A nanobody against a MerR family transcriptional regulator

The starting design is a 125-residue nanobody that sits against a helical surface of a MerR family transcriptional regulator from Gammaproteobacteria, mainly through CDR3. The structures and binding effects described here, however plausible, are computed and have not been measured.

Target sequence: MQSNTDLYQLNSHLISFTQICDCCELPATTLAEMLDYGVIAPSAMTITEHEALYEAECIQKVRKAARLCRDLEVNIAGAALALDLLDEINTLRERLLIVE

Starting nanobody: QVQLVESGGGSVQAGGSLRLSCAASGSLSSFYTMGWFRQAPGKEREGVAALYSGDGSTYYANSVKGRFTVSLDNAKNTVYLQMNSLKPEDTALYYCAADDGYTPFQFLAALYDYWGQGTQVTVSA

Structure prediction before any mutation:
């Protein structure tokens, strides 16, 4: 039976909501607000609603949002907007390189 | 993951020159934005110079324009800060910073994901 092996394979690059809180030193309420505004989203590989899992690379985005809140004195909604605009700017710049 | 390590700091008399180096354990070509920041005792950290790897554009704080030059050597995987005509006011702990993406506000420290530990520059009168 491969059930436990599949779970271990899934967990090798995925982390839980609680693990993100611990790694980023954030209250659960703060991270929940970040989820609400789309700073993070559950991995598409999540197989149950019992526990949503996240790609480990989201940690960098969570930390950047926290730095923006601290340094610019914006709320999480403002940090999420800034991150979305930065992502859009980077996407547009990549398209310009391909056309050229 | 990637670590940034500064070197080249030291003590120099006013009017002197120093060249700071920042080496990465990974490839610097994976970063779009690179910057130098500094923090003097009792002051907030401030941006000094920045470089975009894609087009080689450089940006400088007004207080260092014409005296400092930032450059990238891809072959040596190193970013440099050449500091000429140094003044006592340039005394600070200098940090190398980098980010994967384009950062439109070159001197907003919050946008940089990767930081070195800093190298001390001391300029005596």
């Amino acid at each position: 039976m491969q059930s436990n092996t599949d779970l271990y394979q899934l967990n090798s690059h995925l982390i839980s909501f609680t693990q993100i809180c611990d790694c980023c030193e954030l209250p659960a309420t703060t991270l929940a607000e970040m989820l609400d505004y789309g700073v993070i989203a559950p991995s598409a590989m999540t197989i149950t609603e019992h526990e949503a899992l996240y790609e480990a690379e989201c940690i960098q985005k969570v930390r950047k949002a926290a730095r923006l809140c601290r340094d610019l004195e914006v709320n999480i909604a403002g940090a999420a907007l800034a991150l979305d605009l930065l992502d859009e700017i980077n996407t547009l710049r990549e398209r310009l390189l391909i056309v050229e | 993951q990637v670590q940034l390590v500064e070197s080249g700091g030291g003590s120099v008399q006013a009017g002197g020159s120093l060249r700071l180096s920042c080496a990465a354990s990974g490839s610097l070509s994976s970063f779009y934005t690179m910057g130098w920041f500094r923090q003097a005792p009792g002051k907030e950290r401030e941006g000094v110079a920045a470089l975009y790897s894609g087009d080689g554009s450089t940006y400088y704080a007004n207080s260092v324009k014409g005296r400092f030059t930032v450059s990238l050597d891809n072959a040596k995987n190193t970013v440099y800060l050449q500091m000429n005509s140094l003044k006592p006011e340039d005394t600070a702990l200098y940090y190398c910073a980098a980010d994967d993406g384009y950062t439109p506000f070159q001197f907003l420290a919050a946008l940089y994901d990767y930081w070195g530990q800093g190298t001390q520059v001391t300029v005596s009168a």

Numbering is sequential along each chain, with no antibody scheme. At one end of the site, binder Asp99 and Asp113 form salt bridges with target Lys64, Asp113 also pairs with target Arg67, and binder Tyr114 hydrogen-bonds to target Gln60. Binder Ala110 nestles against target Arg67, Leu68 and Asp71, while binder Leu108 and Pro104 cover target Leu72 and Leu86, respectively. At the other end, binder Tyr102 and Tyr32 meet target Arg93. Each trial makes substitutions in the best design so far, the template.

1. Y32D and A110L on the binder: predicted binding is far down on the starting design. Binder Tyr32 hydrogen-bonds to target Arg93, and the backbone of binder Ala110 bonds to target Arg67, but the variant cannot be placed reliably. Leucine may be too bulky for so close an approach, though the loss of the tyrosine could also matter.

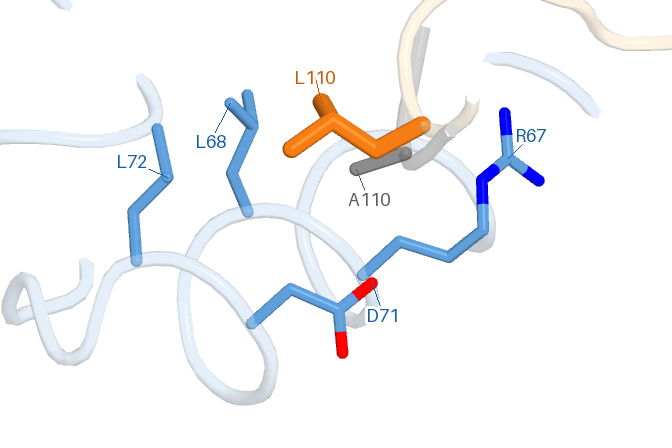
Binder A110L beside target Arg67, Leu68, Asp71 and Leu72, with the old side chain gray, the new one orange and target residues blue. Here and below, any dashes link polar atoms that lie close in one sampled model; the discussion ignores those that don't recur across predictions.

2. Swapped into the template, D99E and L108V boost predicted binding. Glutamate keeps the salt bridge to target Lys64, and valine still covers target Leu72. Elsewhere, binder Phe31 gains contact with target Glu94 and Leu97, and binder Tyr52 with target Arg93, while binder Tyr32 and Leu111 lose hydrogen bonds. The longer acid and smaller hydrophobe may let the nanobody settle differently. Both are carried forward.

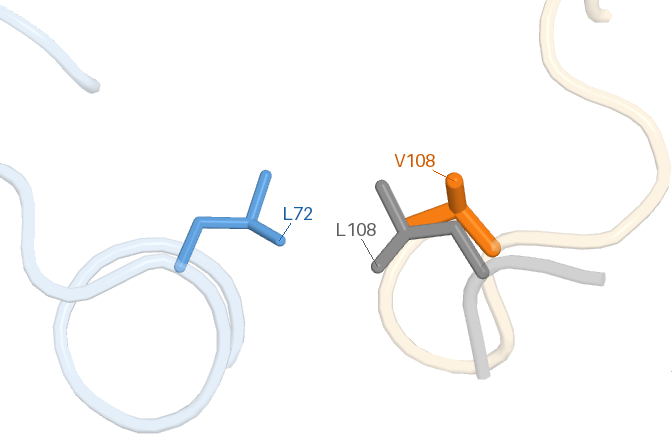
Binder L108V beside target Leu72.

3. With G54D, Y102N, F105Y and Y114H, modelled binding gets much worse. Binder Asp54 gains a salt bridge to target Arg93, but Asn102 gives up the tyrosine's hydrogen bond to that arginine and its packing against target Ile89. Binder Tyr105 leaves target Leu86, and His114 only grazes target Gln60. The new charge pair apparently cannot repay these losses.

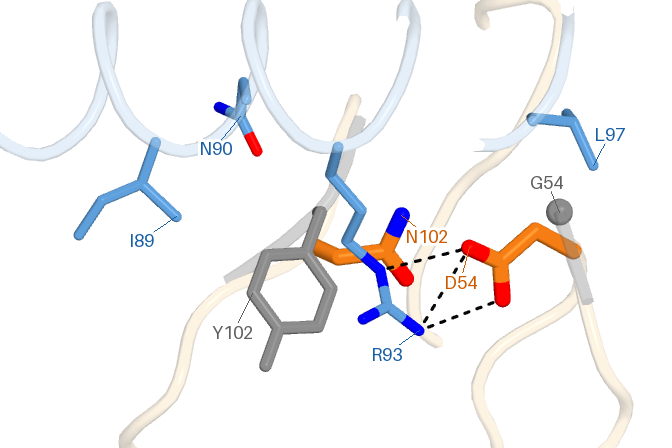
Binder Y102N and G54D with target Ile89, Asn90, Arg93 and Leu97.

4. The variant carrying D55S, G101R and Y102H is predicted to lower affinity sharply. Binder Arg101 finds target Asp87, but Ser55 forfeits the aspartate's salt bridge to target Arg93. Binder His102 keeps the backbone bond to target Asn90 while losing contact with target Ile89 and the hydrogen bond to Arg93. A looser hold around that arginine is a likely cost.

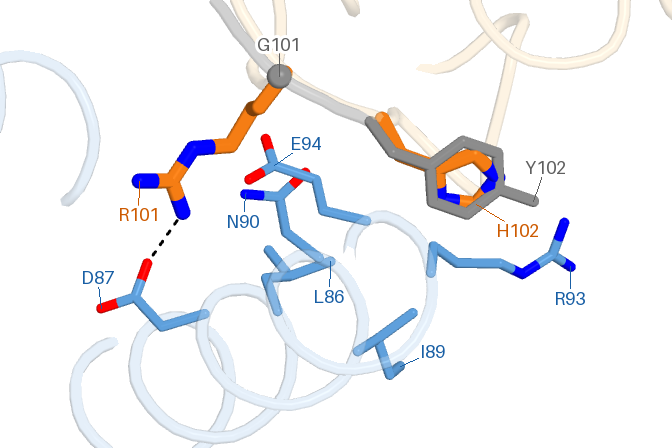
Binder Y102H and G101R with target Asp87, Ile89, Asn90 and Arg93.

5. Expected affinity for F31L, V108I, D113T and Y114R: severely compromised. Binder Ile108 still covers target Leu72, but Leu31 lets go of target Glu94 and Leu97. Binder Thr113 loses the salt bridge to target Arg67, and Arg114 the hydrogen bond to target Gln60. Removing an acid and adding a base probably suits this positive patch poorly.

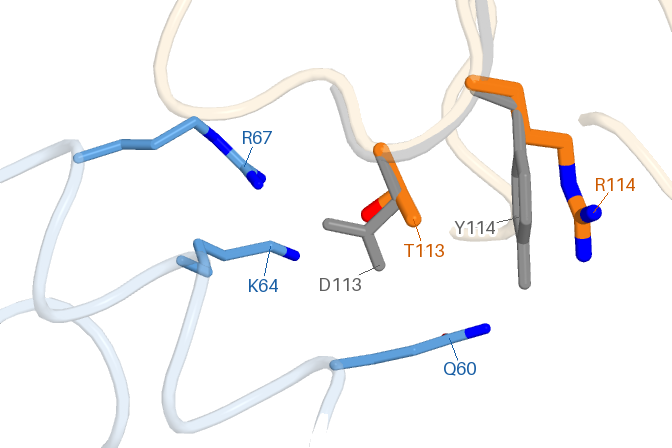
Binder D113T and Y114R with target Gln60, Lys64 and Arg67.

6. D55S, G101L, Y102Q and Y112F on the binder: computed binding falls far below the template's. Binder Leu101 rests against target Asn90, but Gln102 retains only its backbone bond there, without the ring's packing. The salt bridges from binder positions 55 and 99 disappear, as does the backbone bond from position 112 to target Arg67, so both ends of the site lose polar contacts.

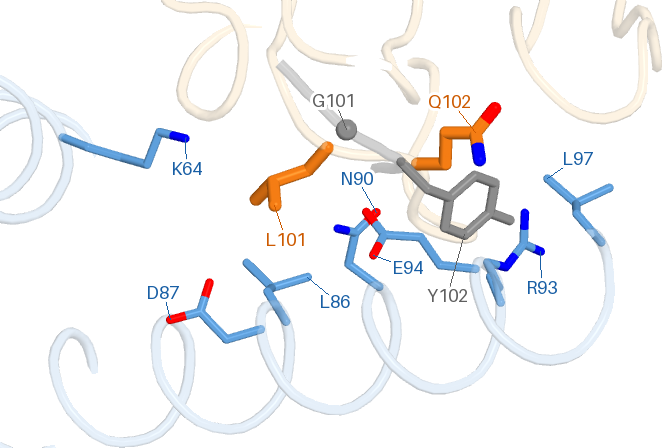
Binder Y102Q and G101L with target residues including Leu86, Asn90 and Arg93.

7. Introduced into the template, F31N, G101P and A110S greatly impair predicted binding. No dependable complex emerges, so the new contacts are unknown. The substitutions remove the ring lying against target Glu94 and Leu97, stiffen a flexible point in CDR3, and add a hydroxyl where alanine meets target Leu68. Any of these could contribute.

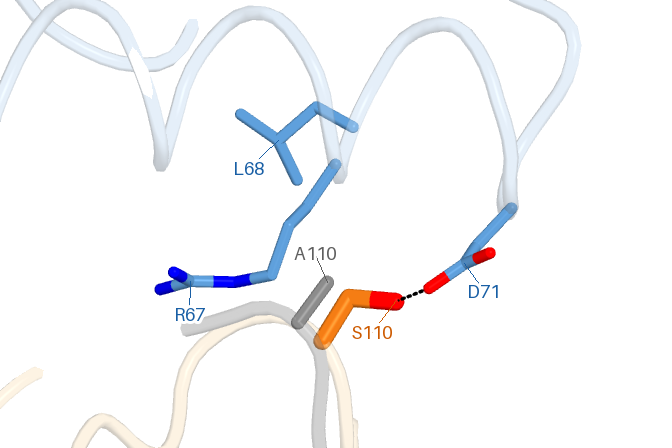
Binder A110S beside target Arg67, Leu68 and Asp71.

8. When it comes to S57A, Y102R and A110G, modelled binding gets far worse, and the nanobody's placement becomes uncertain. In the template, binder Ser57 and Tyr102 both hydrogen-bond to target Arg93. Alanine lacks the hydroxyl, and an incoming arginine may be repelled. Glycine at binder position 110 also removes the methyl group available for packing.

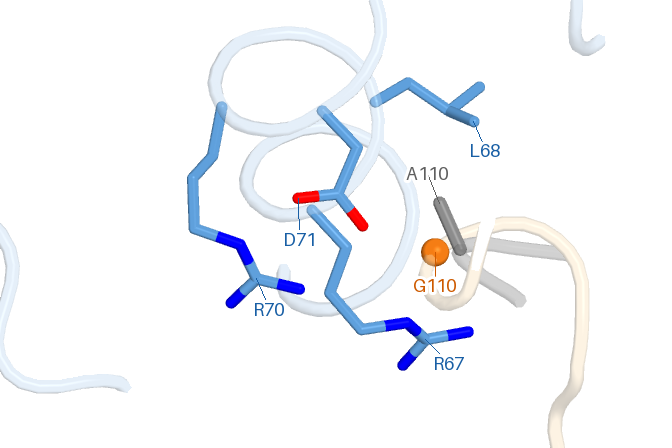
Binder A110G beside target Arg67, Leu68, Arg70 and Asp71.

9. The A110L and L111W variant is predicted to be strongly affinity-lowering. Binder Ala110 lies close against the target helix, and neighbouring Leu111 spans target Leu68 and Leu86. With both enlarged, there is no convincing bound arrangement, which suggests that this part of the interface has little spare room.

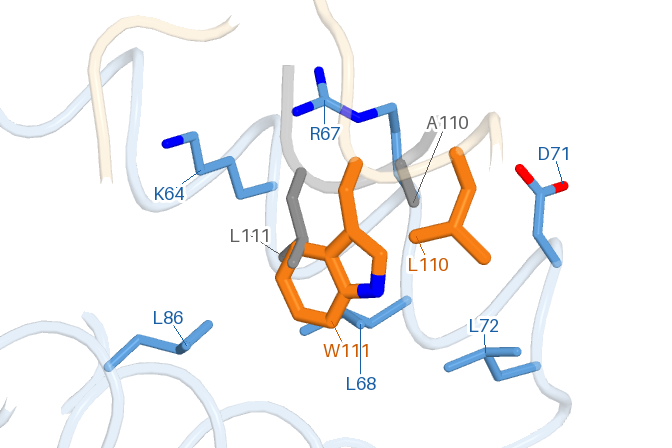
Binder A110L and L111W with target residues including Arg67, Leu68, Asp71 and Leu86.

10. Computed affinity for D55E, P104A and A110E: heavily compromised, with no trustworthy structure to inspect. Glutamate at binder position 110 would bring bulk and like charge next to target Asp71. Alanine would offer target Leu86 and Ile89 less surface than proline does, and lengthening binder Asp55 might disturb its salt bridge to target Arg93.

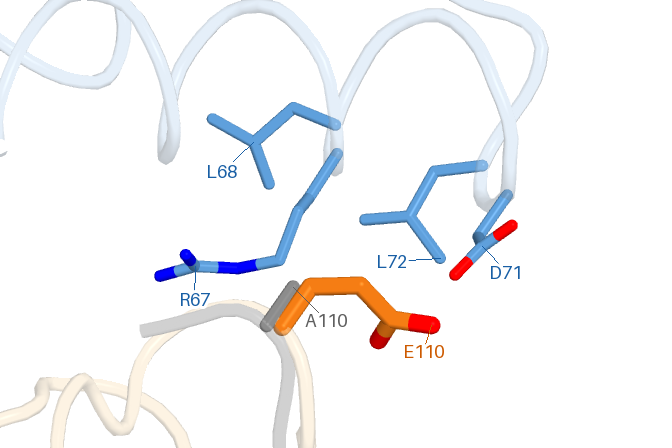
Binder A110E beside target Arg67, Leu68, Asp71 and Leu72.

11. F31H, S53T, G101Q and A109K on the binder: predicted binding is up on the template. Binder His31 preserves the ring's packing against target Glu94 and Leu97 and adds a hydrogen bond to Glu94, which binder Tyr52 now bonds to as well. Binder Gln101 leans on target Asn90, which glycine hardly reached, and Lys109 pairs with target Asp71 from a previously idle position. Binder Thr53 makes no lasting contact. The gain plausibly comes from adding complementary contacts around an intact core, and all four substitutions join the template.

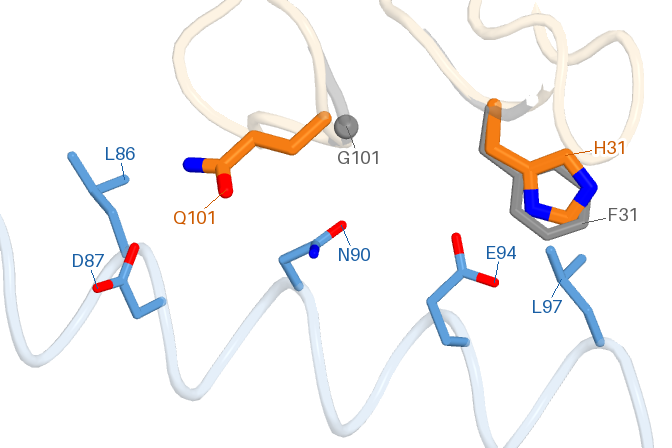
Binder F31H and G101Q with target residues including Asn90, Glu94 and Leu97.

12. Placed in this template, S57F, Y59W, F105S and D113Q badly impair expected binding. Binder Gln113 cannot keep the aspartate's salt bridges to target Lys64 and Arg67, and Phe57 loses the hydrogen bond to target Arg93. Binder Ser105 drops away from target Leu86, while Trp59 finds no partner. The lost polar pairings are a likely explanation.

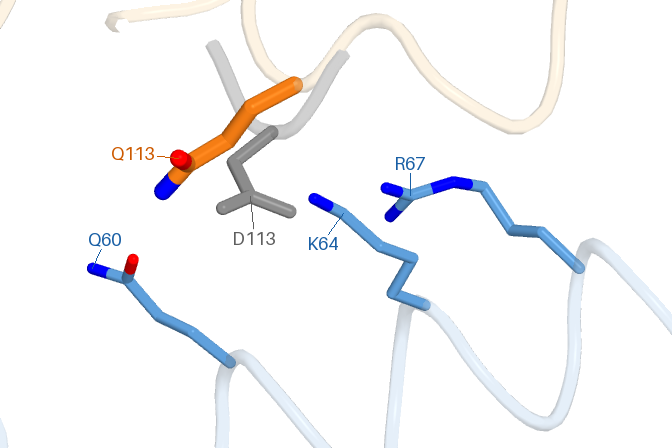
Binder D113Q beside target Gln60, Lys64 and Arg67.

13. With H31N, T53A, E99Q and A110S, predicted binding gets much worse. Binder Ser110 keeps the alanine's contacts and even adds a hydrogen bond to target Asp71, so serine can fit here. However, binder Gln99 loses the salt bridge to target Lys64, and Asn31 no longer covers target Leu97; position 53 stays out of contact. Those losses may outweigh the new bond, although serine could carry its own cost.

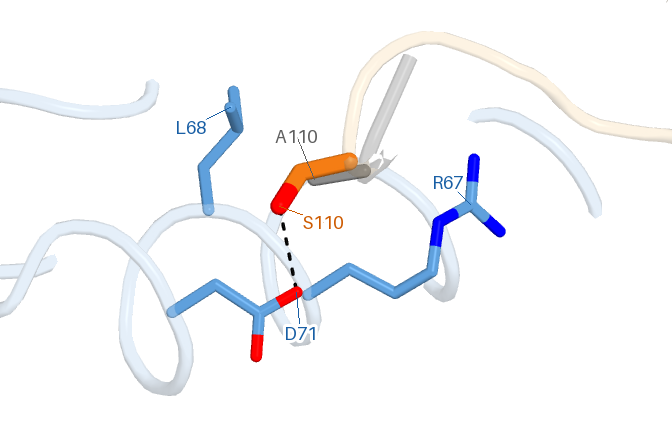
Binder A110S with target Arg67, Leu68 and Asp71.

14. The Y59F and P104S variant is modelled as affinity-lowering. The binder's proline sits against target Leu86 and Ile89, whereas serine only brushes them, as one might expect of a small polar group on a hydrophobic patch. Binder position 59 loses its marginal contact with target Arg93, and binder Tyr52 and Ser57 also disengage from that arginine.

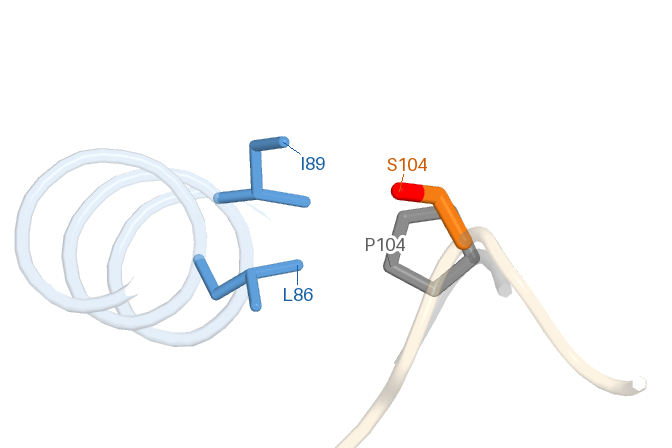
Binder P104S beside target Leu86 and Ile89.

15. Predicted affinity for G54Y, S57R and E99D: greatly reduced. Binder Asp99 still pairs with target Lys64, but Arg57 replaces a hydrogen bond to target Arg93 with a nearby like charge. Binder Tyr54 gains packing against target Leu97 as His31 loses its hold on target Glu94 and Leu97. Repulsion and competition for that surface may both contribute.

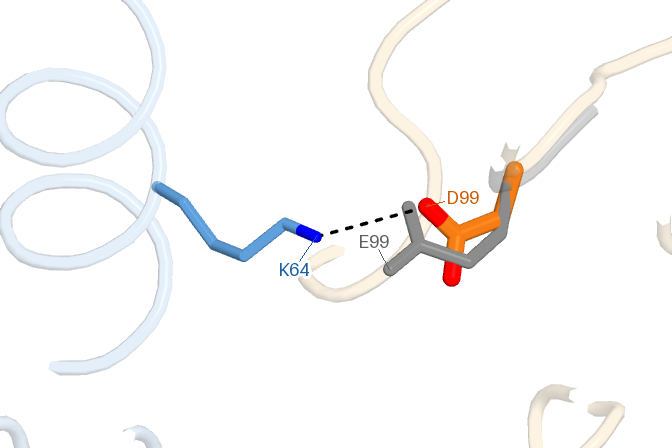
Binder E99D beside target Lys64.

16. G54Y, F105I and L111W on the binder: computed binding is far down on the template, and the variant has no well-defined position on the target. Binder Phe105 and Leu111 normally share target Leu86, with Leu111 also reaching target Leu68. Tryptophan may overfill that space, consistent with trial 9, though neither trial tests it alone.

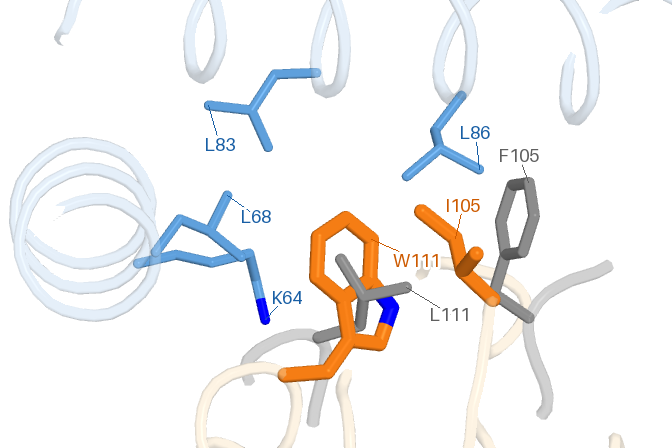
Binder L111W and F105I with target Lys64, Leu68, Leu83 and Leu86.

17. Swapped into the template, G54R and Y102F impair predicted binding. Binder Phe102 keeps the packing against target Ile89 and Arg93 but lacks the hydroxyl to bond to the latter. Binder Arg54 pairs with target Glu94 and covers target Leu97, while binder His31 loses both partners. As in trial 15, a large side chain at position 54 seems to displace an existing contact.

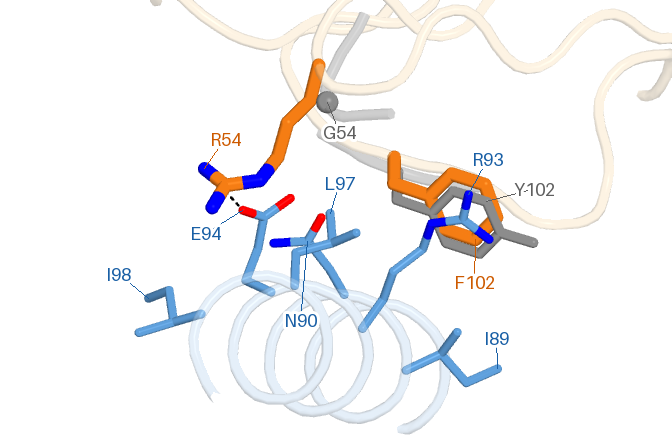
Binder Y102F and G54R with target residues including Ile89, Arg93, Glu94 and Leu97.

18. With Y59E, F105V and Q106P, modelled binding gets better. The direct contacts do not explain this: binder Glu59 and Pro106 have no steady partner, and Val105 touches target Leu86 less than phenylalanine did. Elsewhere, binder Leu111 gains packing against target Lys64, and Asp113 against target Gln60, perhaps reflecting a better-seated CDR3. All three substitutions are carried forward.

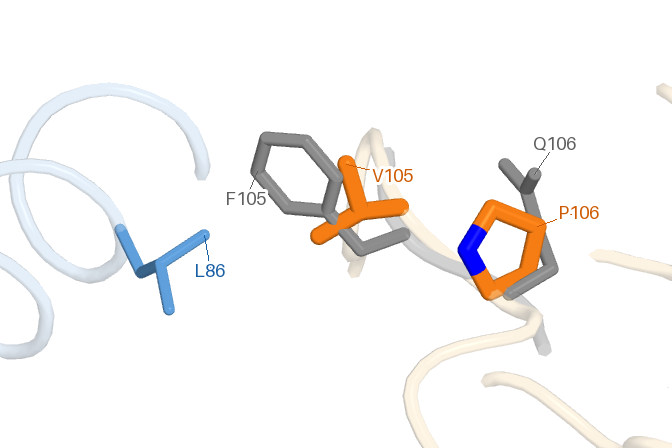
Binder F105V and Q106P with target Leu86.

19. The T103H and D113F variant is predicted to weaken affinity greatly. Binder His103 merely trades a glancing contact with target Leu86 for one with target Lys64. Binder Phe113 still lies against target Gln60 but loses the salt bridges to target Lys64 and Arg67. The missing charge is the likelier cause, in keeping with trials 5 and 12.

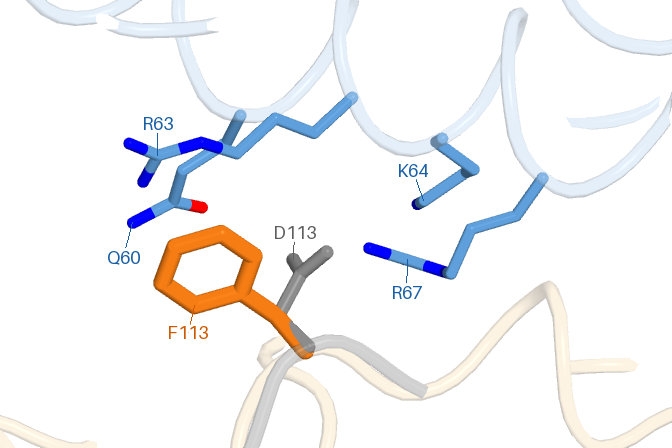
Binder D113F beside target Gln60, Arg63, Lys64 and Arg67.

The best design overall comes from trial 18 and carries F31H, S53T, Y59E, D99E, G101Q, F105V, Q106P, L108V and A109K. It is predicted to bind far better than the starting design, and its interface is modelled with confidence.

Final nanobody: QVQLVESGGGSVQAGGSLRLSCAASGSLSSHYTMGWFRQAPGKEREGVAALYTGDGSTEYANSVKGRFTVSLDNAKNTVYLQMNSLKPEDTALYYCAAEDQYTPVPFVKALYDYWGQGTQVTVSA

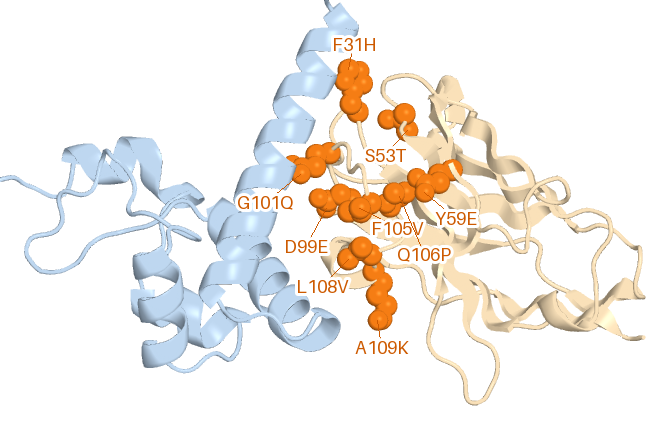
The whole final complex, with the target pale blue, the binder pale orange and side chains that differ from the start as orange spheres.

What does this target want from a binder? Substitutions always come in groups here, so preferences at single positions are inferences. The predictions favor acids at binder positions 99 and 113, facing the basic patch of target Lys64 and Arg67, with binder Tyr114 bonding to target Gln60. Across the target's hydrophobic stretch of Leu68, Leu72, Leu86 and Ile89, they favor modestly sized nonpolar side chains: binder Pro104, Val108, Ala110 and Leu111.

Around target Arg93, the preferred arrangement is binder Tyr102, supplying both ring and hydroxyl, supported by an acid at 55 and a small hydrogen-bonding residue at 57. At the margins, the favored design sets binder His31 and Tyr52 against target Glu94 and Leu97, binder Gln101 against target Asn90, and binder Lys109 against target Asp71.

The predictions argue against adding bulk at binder positions 54, 110 or 111, neutralizing the acids at 55, 99 or 113, and bringing positive charge up to target Arg93. A new contact seldom appears to pay when it comes at the expense of these established ones.